# Designing a minibinder against a DUF4258 domain from Chloroflexota

The target is a DUF4258 domain-containing protein from Chloroflexota, and the binder is a 94-residue helical minibinder. No binding was measured for this article; every structure and every effect described here is a prediction.

Target sequence: MSANLVITDHARQRMARRNVSKQQLSFILEHGEETHCAGARLVHLRRKDIPEPLRRVDKFARLEGVTVVLSSDSPTVMTVWRNRRHGLRRIRDKPRYSC

Starting binder: MTVLGRLYALFQEAEREIHRAAHQNAPLRALEAIAERYRQKMSDVIERSPLSPAQRRRMEQVRDVWGLELLPEAFNEFDEAEERLAASGLRHHQ

A model of the two together, with the target as the first chain:
């Protein structure tokens, strides 16, 4: 995990709204699946990405489905999403976005 | 106002319009159309702005990320509402 992440004001607001702490953000970045979309890095946490001992710990289990969106050019967190089941796939399937 | 500030104002306006339409049960296609209209408005702002090539690429990335964030699949207010309903419904499964 990079100790020098820059979190934009927008990303901070989204983290607060979705009850995602900096520790939880770091967890998602460490364990999530990274893909590229819209010129950005999307790190999405699936249930299988959560180490098995932690899947039953509410603090980590509830992060399933959270996506952290990073700039491709810097260690900047641009926003945080909570996607419905299969919603991230639906976004990546849209032809106008380079995914 | 900076280019980034103008894009953010458009993003916030788009969010409000989409939220209002979703609250009124607009179909998914209508919500997507709003998002596309505002993405085009952001493109127009970028196109007419005097930006270096590096600045232009950064603004296009912002447009694309915020464009994705406006889509119903990524619009987290719906997901949060669904989670709240599920949490309140946990009483029915105990």
């Amino acid at each position: 995990m990079s100790a020098n992440l820059v979190i934009t004001d927008h990303a901070r607001q989204r983290m607060a709204r979705r009850n995602v702490s900096k520790q939880q953000l770091s967890f998602i970045l460490e364990h999530g699946e990274e893909t590229h979309c819209a010129g950005a890095r999307l790190v999405h946490l699936r249930r299988k990405d959560i180490p098995e001992p932690l899947r039953r710990v509410d603090k980590f289990a509830r992060l399933e489905g959270v996506t952290v969106v990073l700039s491709s050019d810097s260690p900047t967190v641009m926003t945080v999403w909570r996607n419905r089941r299969h919603g991230l796939r639906r976004i990546r399937d849209k032809p106008r976005y380079s995914c | 106002m900076t280019v980034l500030g103008r894009l953010y104002a458009l993003f916030q306006e788009a969010e409000r319009e989409i939220h209002r339409a979703a609250h009124q049960n607009a179909p998914l296609r209508a919500l997507e159309a709003i998002a596309e209209r505002y993405r085009q408005k952001m493109s127009d702002v970028i196109e007419r702005s005097p930006l270096s090539p590096a600045q232009r690429r950064r603004m296009e990335q912002v447009r694309d990320v915020w464009g994705l964030e406006l889509l119903p699949e990524a619009f987290n207010e719906f997901d949060e509402a669904e989670e709240r309903l599920a949490a309140s419904g946990l009483r029915h499964h105990q």

## The site and the starting design

The target's site is rich in positive charge. Arg14, Arg17 and Arg18 lie on one helix along with His10, while Arg90, Arg96 and Tyr97 come from helices later in the chain. Arg84, Arg85 and Lys94 sit in loops. Between these charges is a less polar surface that includes the target's Ala38, Val69, Met78, Trp81 and Ile91.

The starting binder met this surface mostly with its third helix. Binder residues Val65 and Leu68 covered nonpolar ground, and a series of acidic residues faced the target's arginines and Lys94. Helix 1 added contacts around the target's His10 and Arg14, and helix 2 reached Lys94, Arg96 and Tyr97.

Each mutant below is compared with the baseline, meaning the best design up to that point. A mutant replaces the baseline only if it ranks higher.

## Helix 1 beside His10

The first mutant changed Phe11 to Trp. Phe11 sits on the binder's helix 1, where its ring packed against the target's His10. The mutant ranked lower than the baseline and is expected to reduce affinity. Trp11 still packed on His10, but binder Tyr8 lost its hydrogen bond to that same histidine, and binder Asp79 lost one to the backbone of the target's Arg84. The backbone of binder Ala74 gained a hydrogen bond to the target's Arg18. One possible reason is that the larger indole fitted less easily here without adding a new partner.

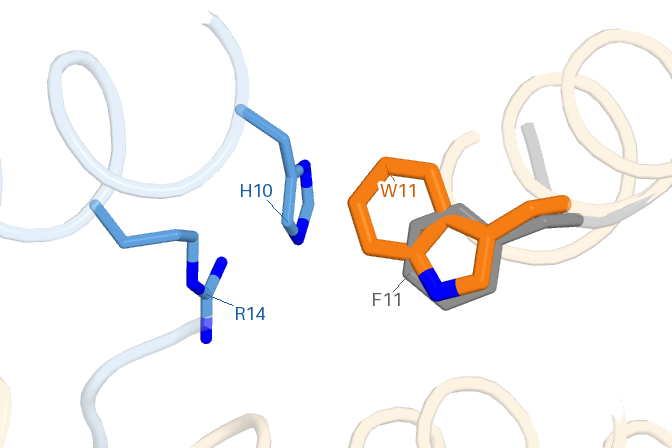
Phe11 to Trp, with the target's His10 and Arg14; the old side chain is gray, the new one orange and the target's residues blue. Throughout, dashed lines are the polar contacts of just the one model drawn; only those that persist from model to model count as bonds in the text.

## The acidic side of helix 3

The next mutant carried two changes on helix 3, Asp64 to Val and Glu77 to Asp. Asp64 had packed against the target's Ala38, while Glu77 formed a salt bridge with the target's Arg17. Together the changes ranked far lower, with a large expected loss of affinity. The model did not settle on a dependable arrangement, so the new contacts cannot be read. Asp77 keeps the negative charge on a shorter side chain, which may reach Arg17 less well, but the two changes were not separated.

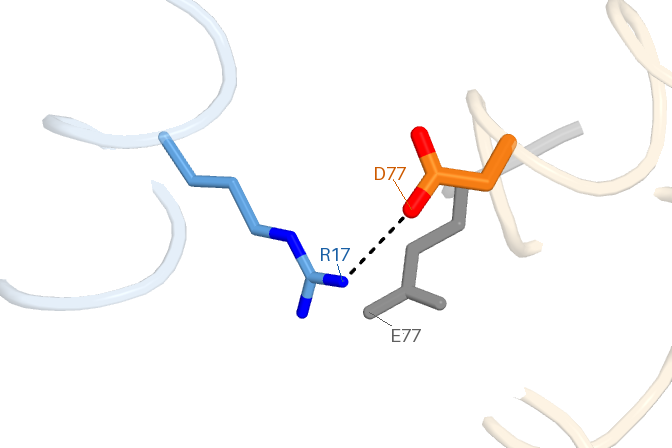
Glu77 to Asp, near the target's Arg17.

Glu69 to Lys came next. Near the middle of helix 3, Glu69 was one of the busiest binder residues: it hydrogen-bonded to the target's His10 and Thr79, formed a salt bridge with Arg14, and packed against Trp81. This mutant also ranked far lower and is expected to reduce affinity strongly. No reliable placement emerged for Lys69. The likely reason is charge, since lysine puts a positive group where a negative one had paired with the target's Arg14.

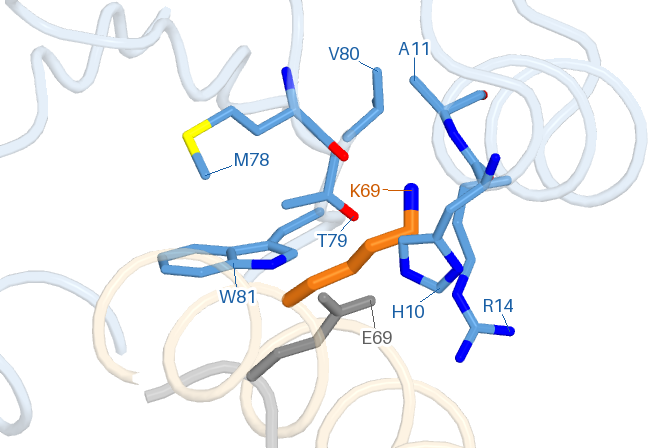
Glu69 to Lys, laid onto the earlier design's pose, with the target's His10, Arg14, Thr79 and Trp81 among the residues drawn.

## Helix 3 near Lys94 and Tyr97

Leu71 to Gln was a change from a greasy side chain to a polar one of similar size. Leu71 had packed on the target's Lys94 and Tyr97. The mutant ranked higher, is expected to enhance affinity, and became the new baseline. Gln71 kept its contact with Lys94 and added a hydrogen bond to it, while the contact with Tyr97 disappeared. A few contacts elsewhere were lost too, among them binder Asp79's hydrogen bond to the backbone of the target's Arg84. A polar amide probably suits a charged lysine better than leucine does.

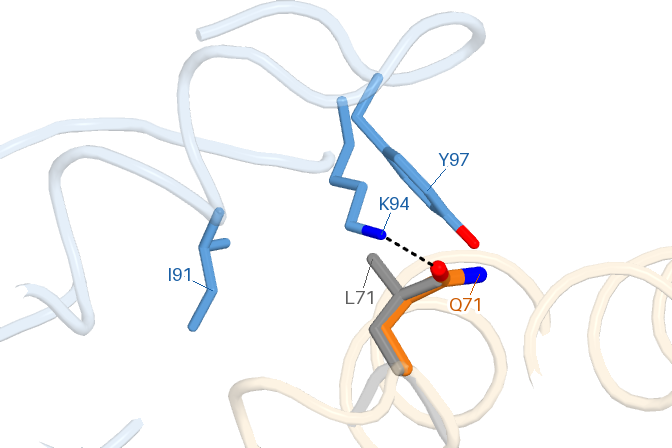
Leu71 to Gln, with the target's Ile91, Lys94 and Tyr97.

With Gln71 in place, the following mutant changed Leu68 to Ser. Leu68 lies one helical turn from Gln71's neighbor Pro72, and it packed on three target residues: Trp81, Ile91 and Tyr97. The result ranked far lower, and affinity is expected to fall sharply. The predicted complex was too uncertain to show what Ser68 touched. Serine is small and polar, so it probably could not fill the nonpolar space that leucine had occupied.

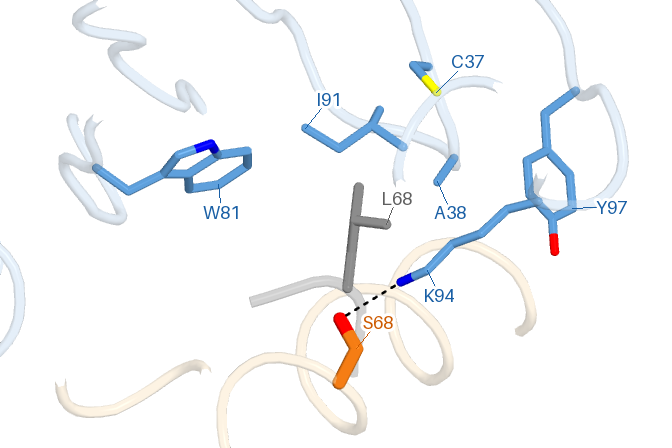
Leu68 to Ser, with the target's Trp81, Ile91 and Tyr97 among the residues drawn.

## Further along helix 3

Glu80 to Arg reversed a charge toward the end of helix 3. Glu80 had packed on the target's Arg82, with no salt bridge between them. This mutant ranked about level with the baseline, so little change in affinity is expected. Arg80 made no lasting contact with the target. Nearby, binder Glu73 picked up a contact with the target's Gly87 and binder Phe78 one with Arg84, while Tyr8 lost its hydrogen bond to His10. The new arginine probably pointed away from the like-charged target surface, at little cost because the old contact was modest.

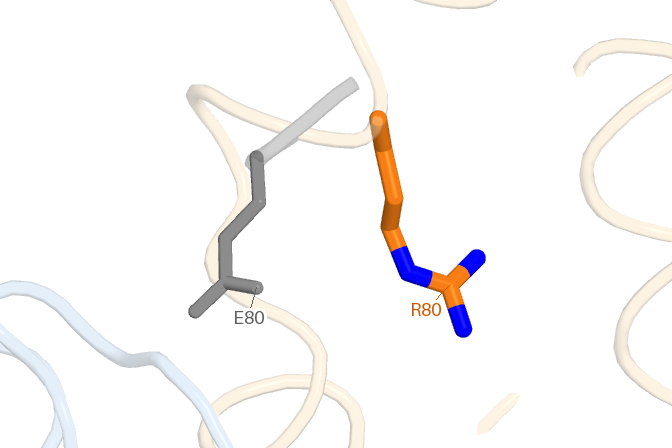
Glu80 to Arg, with the old binder laid onto the new pose and no target residue close enough to be drawn.

Another pair followed, Leu68 to Val and Glu83 to Arg. Leu68 was still packed on the target's Trp81, Ile91 and Tyr97; Glu83 had no steady contact with the target. The double mutant ranked far lower and is expected to bind much more weakly. Its interface could not be placed with any certainty. Valine is nonpolar but smaller than leucine, which may leave part of the surface uncovered. The charge reversal at position 83, facing a positive target, may also have contributed, and this mutant cannot tell the two apart.

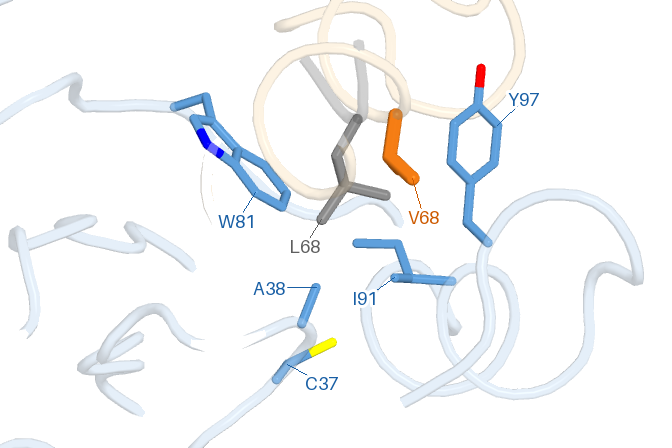
Leu68 to Val, with the target's Trp81, Ile91 and Tyr97 among the residues drawn.

## Arg14 and the Trp81 surface

Back on helix 1, Glu15 to Tyr replaced an acid with an aromatic ring. Glu15 had formed a salt bridge with the target's Arg14. The mutant ranked much the same as the baseline, and its affinity is expected to be similar. Tyr15 packed on Arg14 in place of the salt bridge, and binder Leu68 gained a contact with the target's Cys37. An aromatic ring can rest favorably against an arginine, which may have made up for the lost charge.

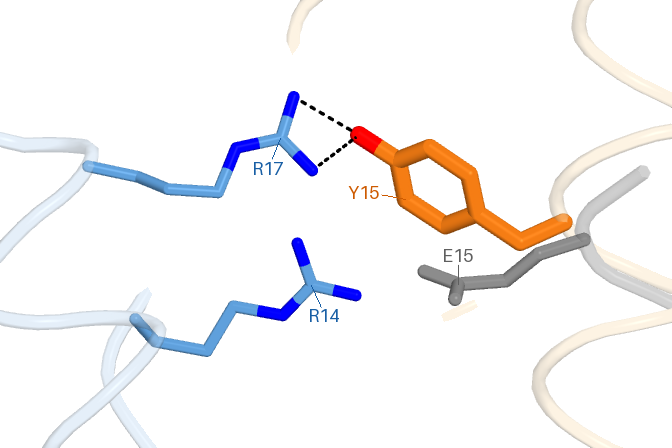
Glu15 to Tyr, with the target's Arg14 and Arg17.

Leu68 to Ile kept the size and greasiness of the side chain and altered only its branching. The leucine's partners were again the target's Trp81, Ile91 and Tyr97. Even so, the mutant ranked lower, and a loss of affinity is expected. Ile68 touched the same three residues. Binder Trp66 lost its contact with the target's His10, while binder Gln61 gained one with Gly39. The shape of isoleucine, branched closer to the backbone, may fit less well, though the contacts at position 68 do not show it.

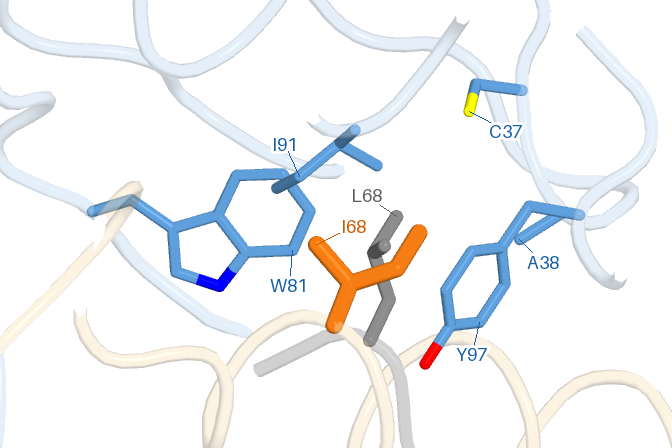
Leu68 to Ile, with the target's Trp81, Ile91 and Tyr97 among the residues drawn.

The next mutant combined Glu15 to Gln with Ala74 to Met. In the baseline, Glu15 held its salt bridge with the target's Arg14, and Ala74, on helix 3, packed on Trp81. The pair ranked lower and is expected to reduce affinity. Gln15 only grazed Arg14, whereas Met74 spread over the target's Trp81, Asn83 and Ile91. The extra contacts of methionine evidently did not rescue the design. Loss of the negative charge at position 15 is a plausible cause, but a poor fit for Met74 cannot be excluded.

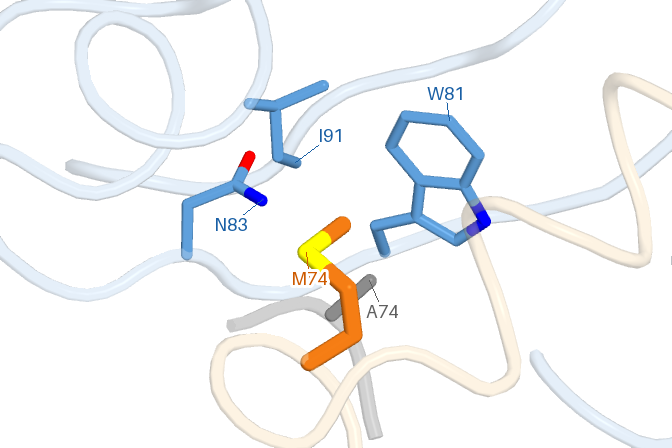
Ala74 to Met, with the target's Trp81, Asn83 and Ile91.

## The start of helix 3 and its neighbors

Gln61 to Phe changed a residue near the start of helix 3. Gln61 had hydrogen-bonded to the target's Ser71 and Ser72 and to the backbone of Gly39, and it packed on Met78. The swap left the ranking about where it was, with little expected effect on affinity. Phe61 gave up the hydrogen bonds and packed on the target's Gly39, Ala40, Ser71 and Met78. Binder Val65 lost its contacts with Val69 and Met78, and Trp66 its contact with His10. Broader nonpolar contact may have balanced the lost polar ones.

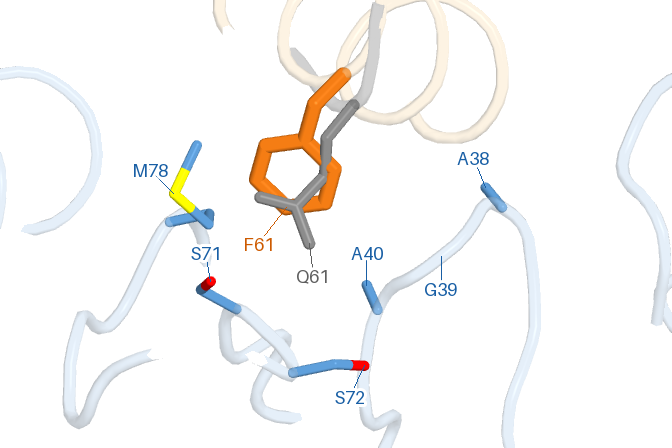
Gln61 to Phe, with the target's Gly39, Ala40, Ser71 and Met78 among the residues drawn.

Glu73 to Pro and Ala74 to Asn were made together. Glu73 had formed a salt bridge with the target's Lys94 and packed on Arg90 and Ile91, while Ala74 packed on Trp81. The double mutant ranked nearly level with the baseline, and no clear change in affinity is expected. Pro73 still packed on Arg90 and Lys94 but had no charge to offer. Asn74 stayed against Trp81 and added a hydrogen bond to the target's Asn83, which may have offset the missing salt bridge.

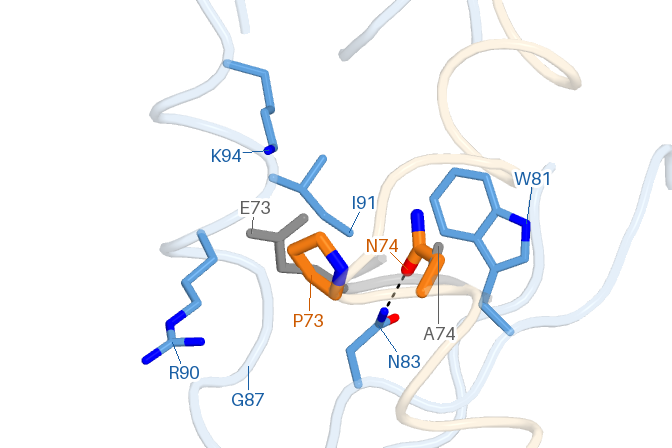
Glu73 to Pro and Ala74 to Asn, with the target's Trp81, Asn83, Arg90 and Lys94 among the residues drawn.

Glu15 to Gln then returned, this time with Asp64 to Glu. Glu15's partner was the target's Arg14, through a salt bridge, and Asp64 packed on Ala38. The mutant ranked lower, with reduced affinity expected. Gln15 now made a hydrogen bond to Arg14, and Glu64 still packed on Ala38. Elsewhere, binder Arg39 lost contact with the target's Tyr97 and binder Leu68 with Ile91. A neutral amide may be a weaker partner for arginine than a carboxylate, although the share due to Glu64 is unknown.

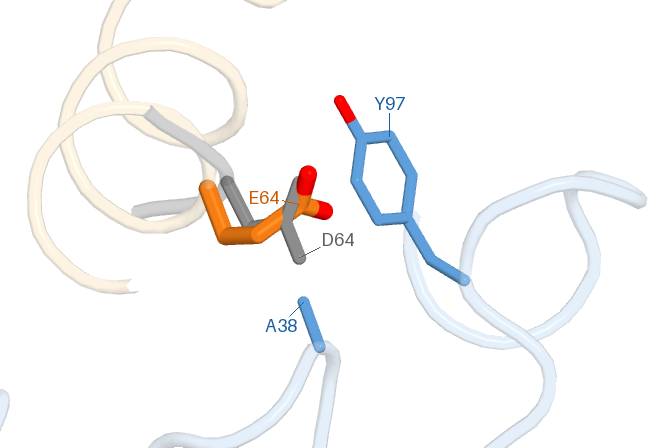
Asp64 to Glu, with the target's Ala38 and Tyr97.

Asp64 to Glu also appeared with Arg58 to Leu. Arg58 had made only slight contact with the target's Ser71 and Thr76, and Asp64 again sat against Ala38. This combination ranked far lower and is expected to weaken binding severely. No trustworthy interface was predicted for it. The modest contacts of the old residues do not explain so large a drop, and the two changes cannot be judged separately.

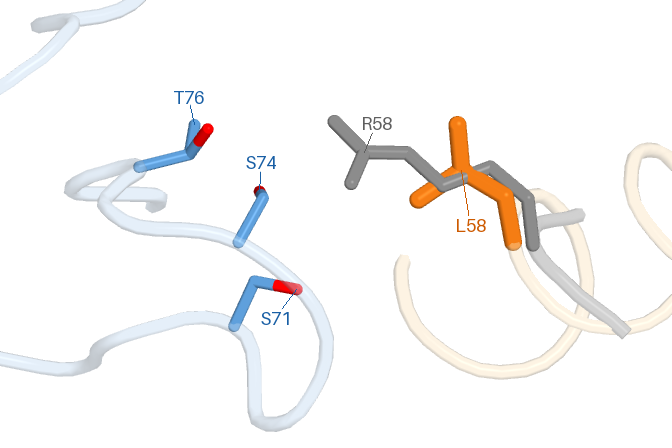
Arg58 to Leu, laid onto the earlier design's pose, with the target's Ser71, Ser74 and Thr76.

## Helix 3 across Trp81, Arg90 and Lys94

Glu80 to Ala trimmed the side chain that had packed on the target's Arg82. The ranking hardly moved, and affinity is expected to stay about the same. Ala80 had no steady contact with the target, but binder Phe78 gained contacts with Arg18 and Arg82. Tyr8 lost its hydrogen bond to His10. As the earlier arginine at this position also suggested, the side chain at 80 seemed to contribute little in this baseline.

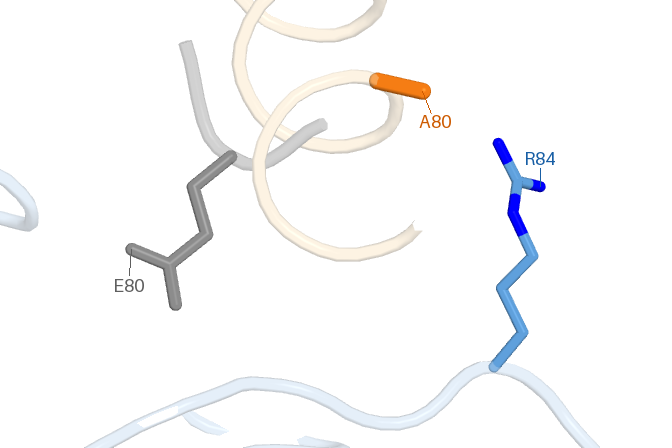
Glu80 to Ala, with the old binder laid onto the new pose and the target's Arg84 drawn.

Two changes on helix 3 were then made at once, Pro72 to Val and Phe75 to Trp. Pro72 had barely met the target's Lys94, and Phe75 had no steady contact with the target. The double mutant ranked far higher, is expected to enhance affinity substantially, and became the baseline. Val72 packed on the target's Trp81, and Trp75 packed on Arg90, Ile91 and Lys94. The binder also shifted on the target: Glu15 added a salt bridge with Arg17, Glu73 gained one with Arg14, and Phe11 came to pack on Arg14. Some contacts were lost, including Gln61's hydrogen bond to the backbone of Gly39. The gain probably reflects new nonpolar and aromatic contact, but how much each change gave is unknown.

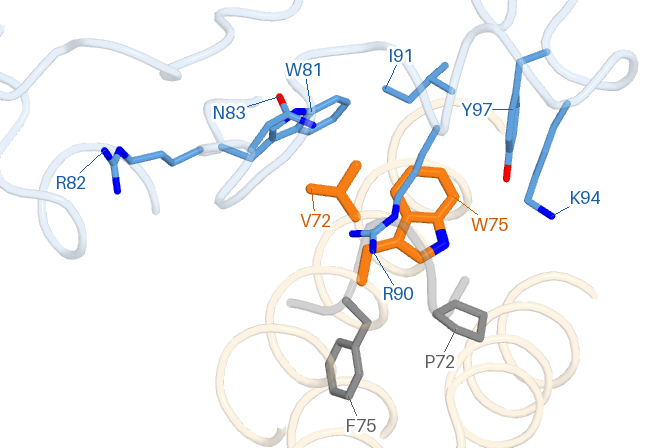
Pro72 to Val and Phe75 to Trp, with the old binder laid onto the new pose and the target's Trp81, Arg90, Ile91 and Lys94 among the residues drawn.

On this new baseline, Gln61 was changed to Glu. After the shift, Gln61 packed only on the target's Met78. The mutant ranked about equal to the baseline, so affinity is expected to be little altered. Glu61 hydrogen-bonded to the target's Ser71 and to the backbone of Ser72, and it packed on Ser71 and Met78. These added polar contacts brought no clear predicted benefit, and the contacts do not show why.

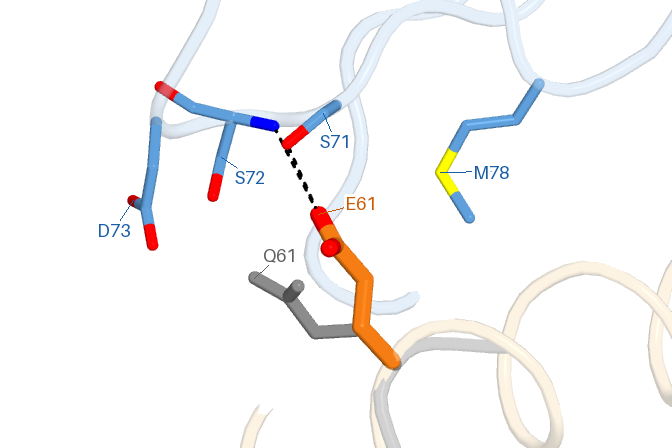
Gln61 to Glu, with the target's Ser71, Ser72 and Met78 among the residues drawn.

## The best design

The best design overall carries three changes from the start: Leu71 to Gln, Pro72 to Val and Phe75 to Trp. It ranked far higher than the starting binder, and its predicted interface is well defined.

Final binder: MTVLGRLYALFQEAEREIHRAAHQNAPLRALEAIAERYRQKMSDVIERSPLSPAQRRRMEQVRDVWGLELQVEAWNEFDEAEERLAASGLRHHQ

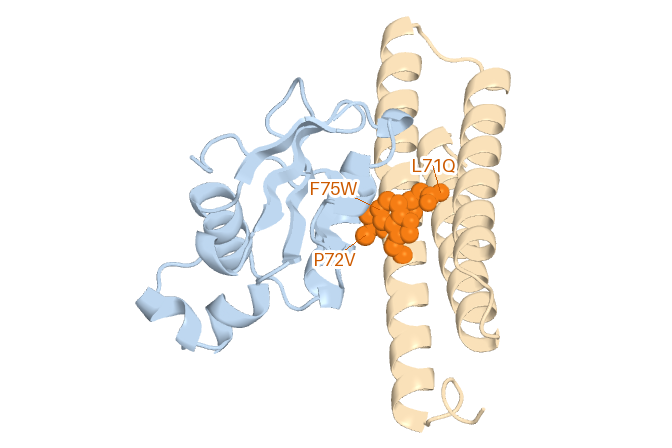
The whole final complex, with the target pale blue, the binder pale orange and the changed side chains Gln71, Val72 and Trp75 as orange spheres.

## What this target wants from a binder

The predictions favor a nonpolar core on helix 3, framed by negative charge. Leucine at binder position 68 is the clearest requirement. It packs on the target's Trp81, Ile91 and Tyr97, and isoleucine and serine both ranked lower there. Valine did too, though alongside another change. Val72 and Trp75 extend this core over Trp81, Arg90, Ile91 and Lys94, and they are best kept together, since neither was tested alone.

Around the core, the target's many arginines favor acids. Glu69 should stay negative: it pairs with Arg14 and hydrogen-bonds to His10 and Thr79, and lysine there ranked far lower. At position 15, glutamate or tyrosine looks suitable against Arg14, while glutamine ranked lower in both of its combinations. In the final design, Glu73, Asp79 and Glu83 also form salt bridges with target arginines, though no change tested any of them alone.

Next to Lys94, a polar residue such as Gln71 is favored over leucine. Phe11 looks better than tryptophan beside His10. Positions 61 and 80 are more tolerant: several kinds of side chain ranked about the same there, which leaves room to vary them for other reasons.

What to avoid, on these predictions, is positive charge facing the arginines at position 69, and small or polar side chains at position 68. Changes at Arg58 and Asp64 call for caution, because every combination that included them ranked lower, without showing which change was to blame. Binder Arg39, which lies close to the target's Arg96 in the final model, is an untested spot where removing a like charge might help.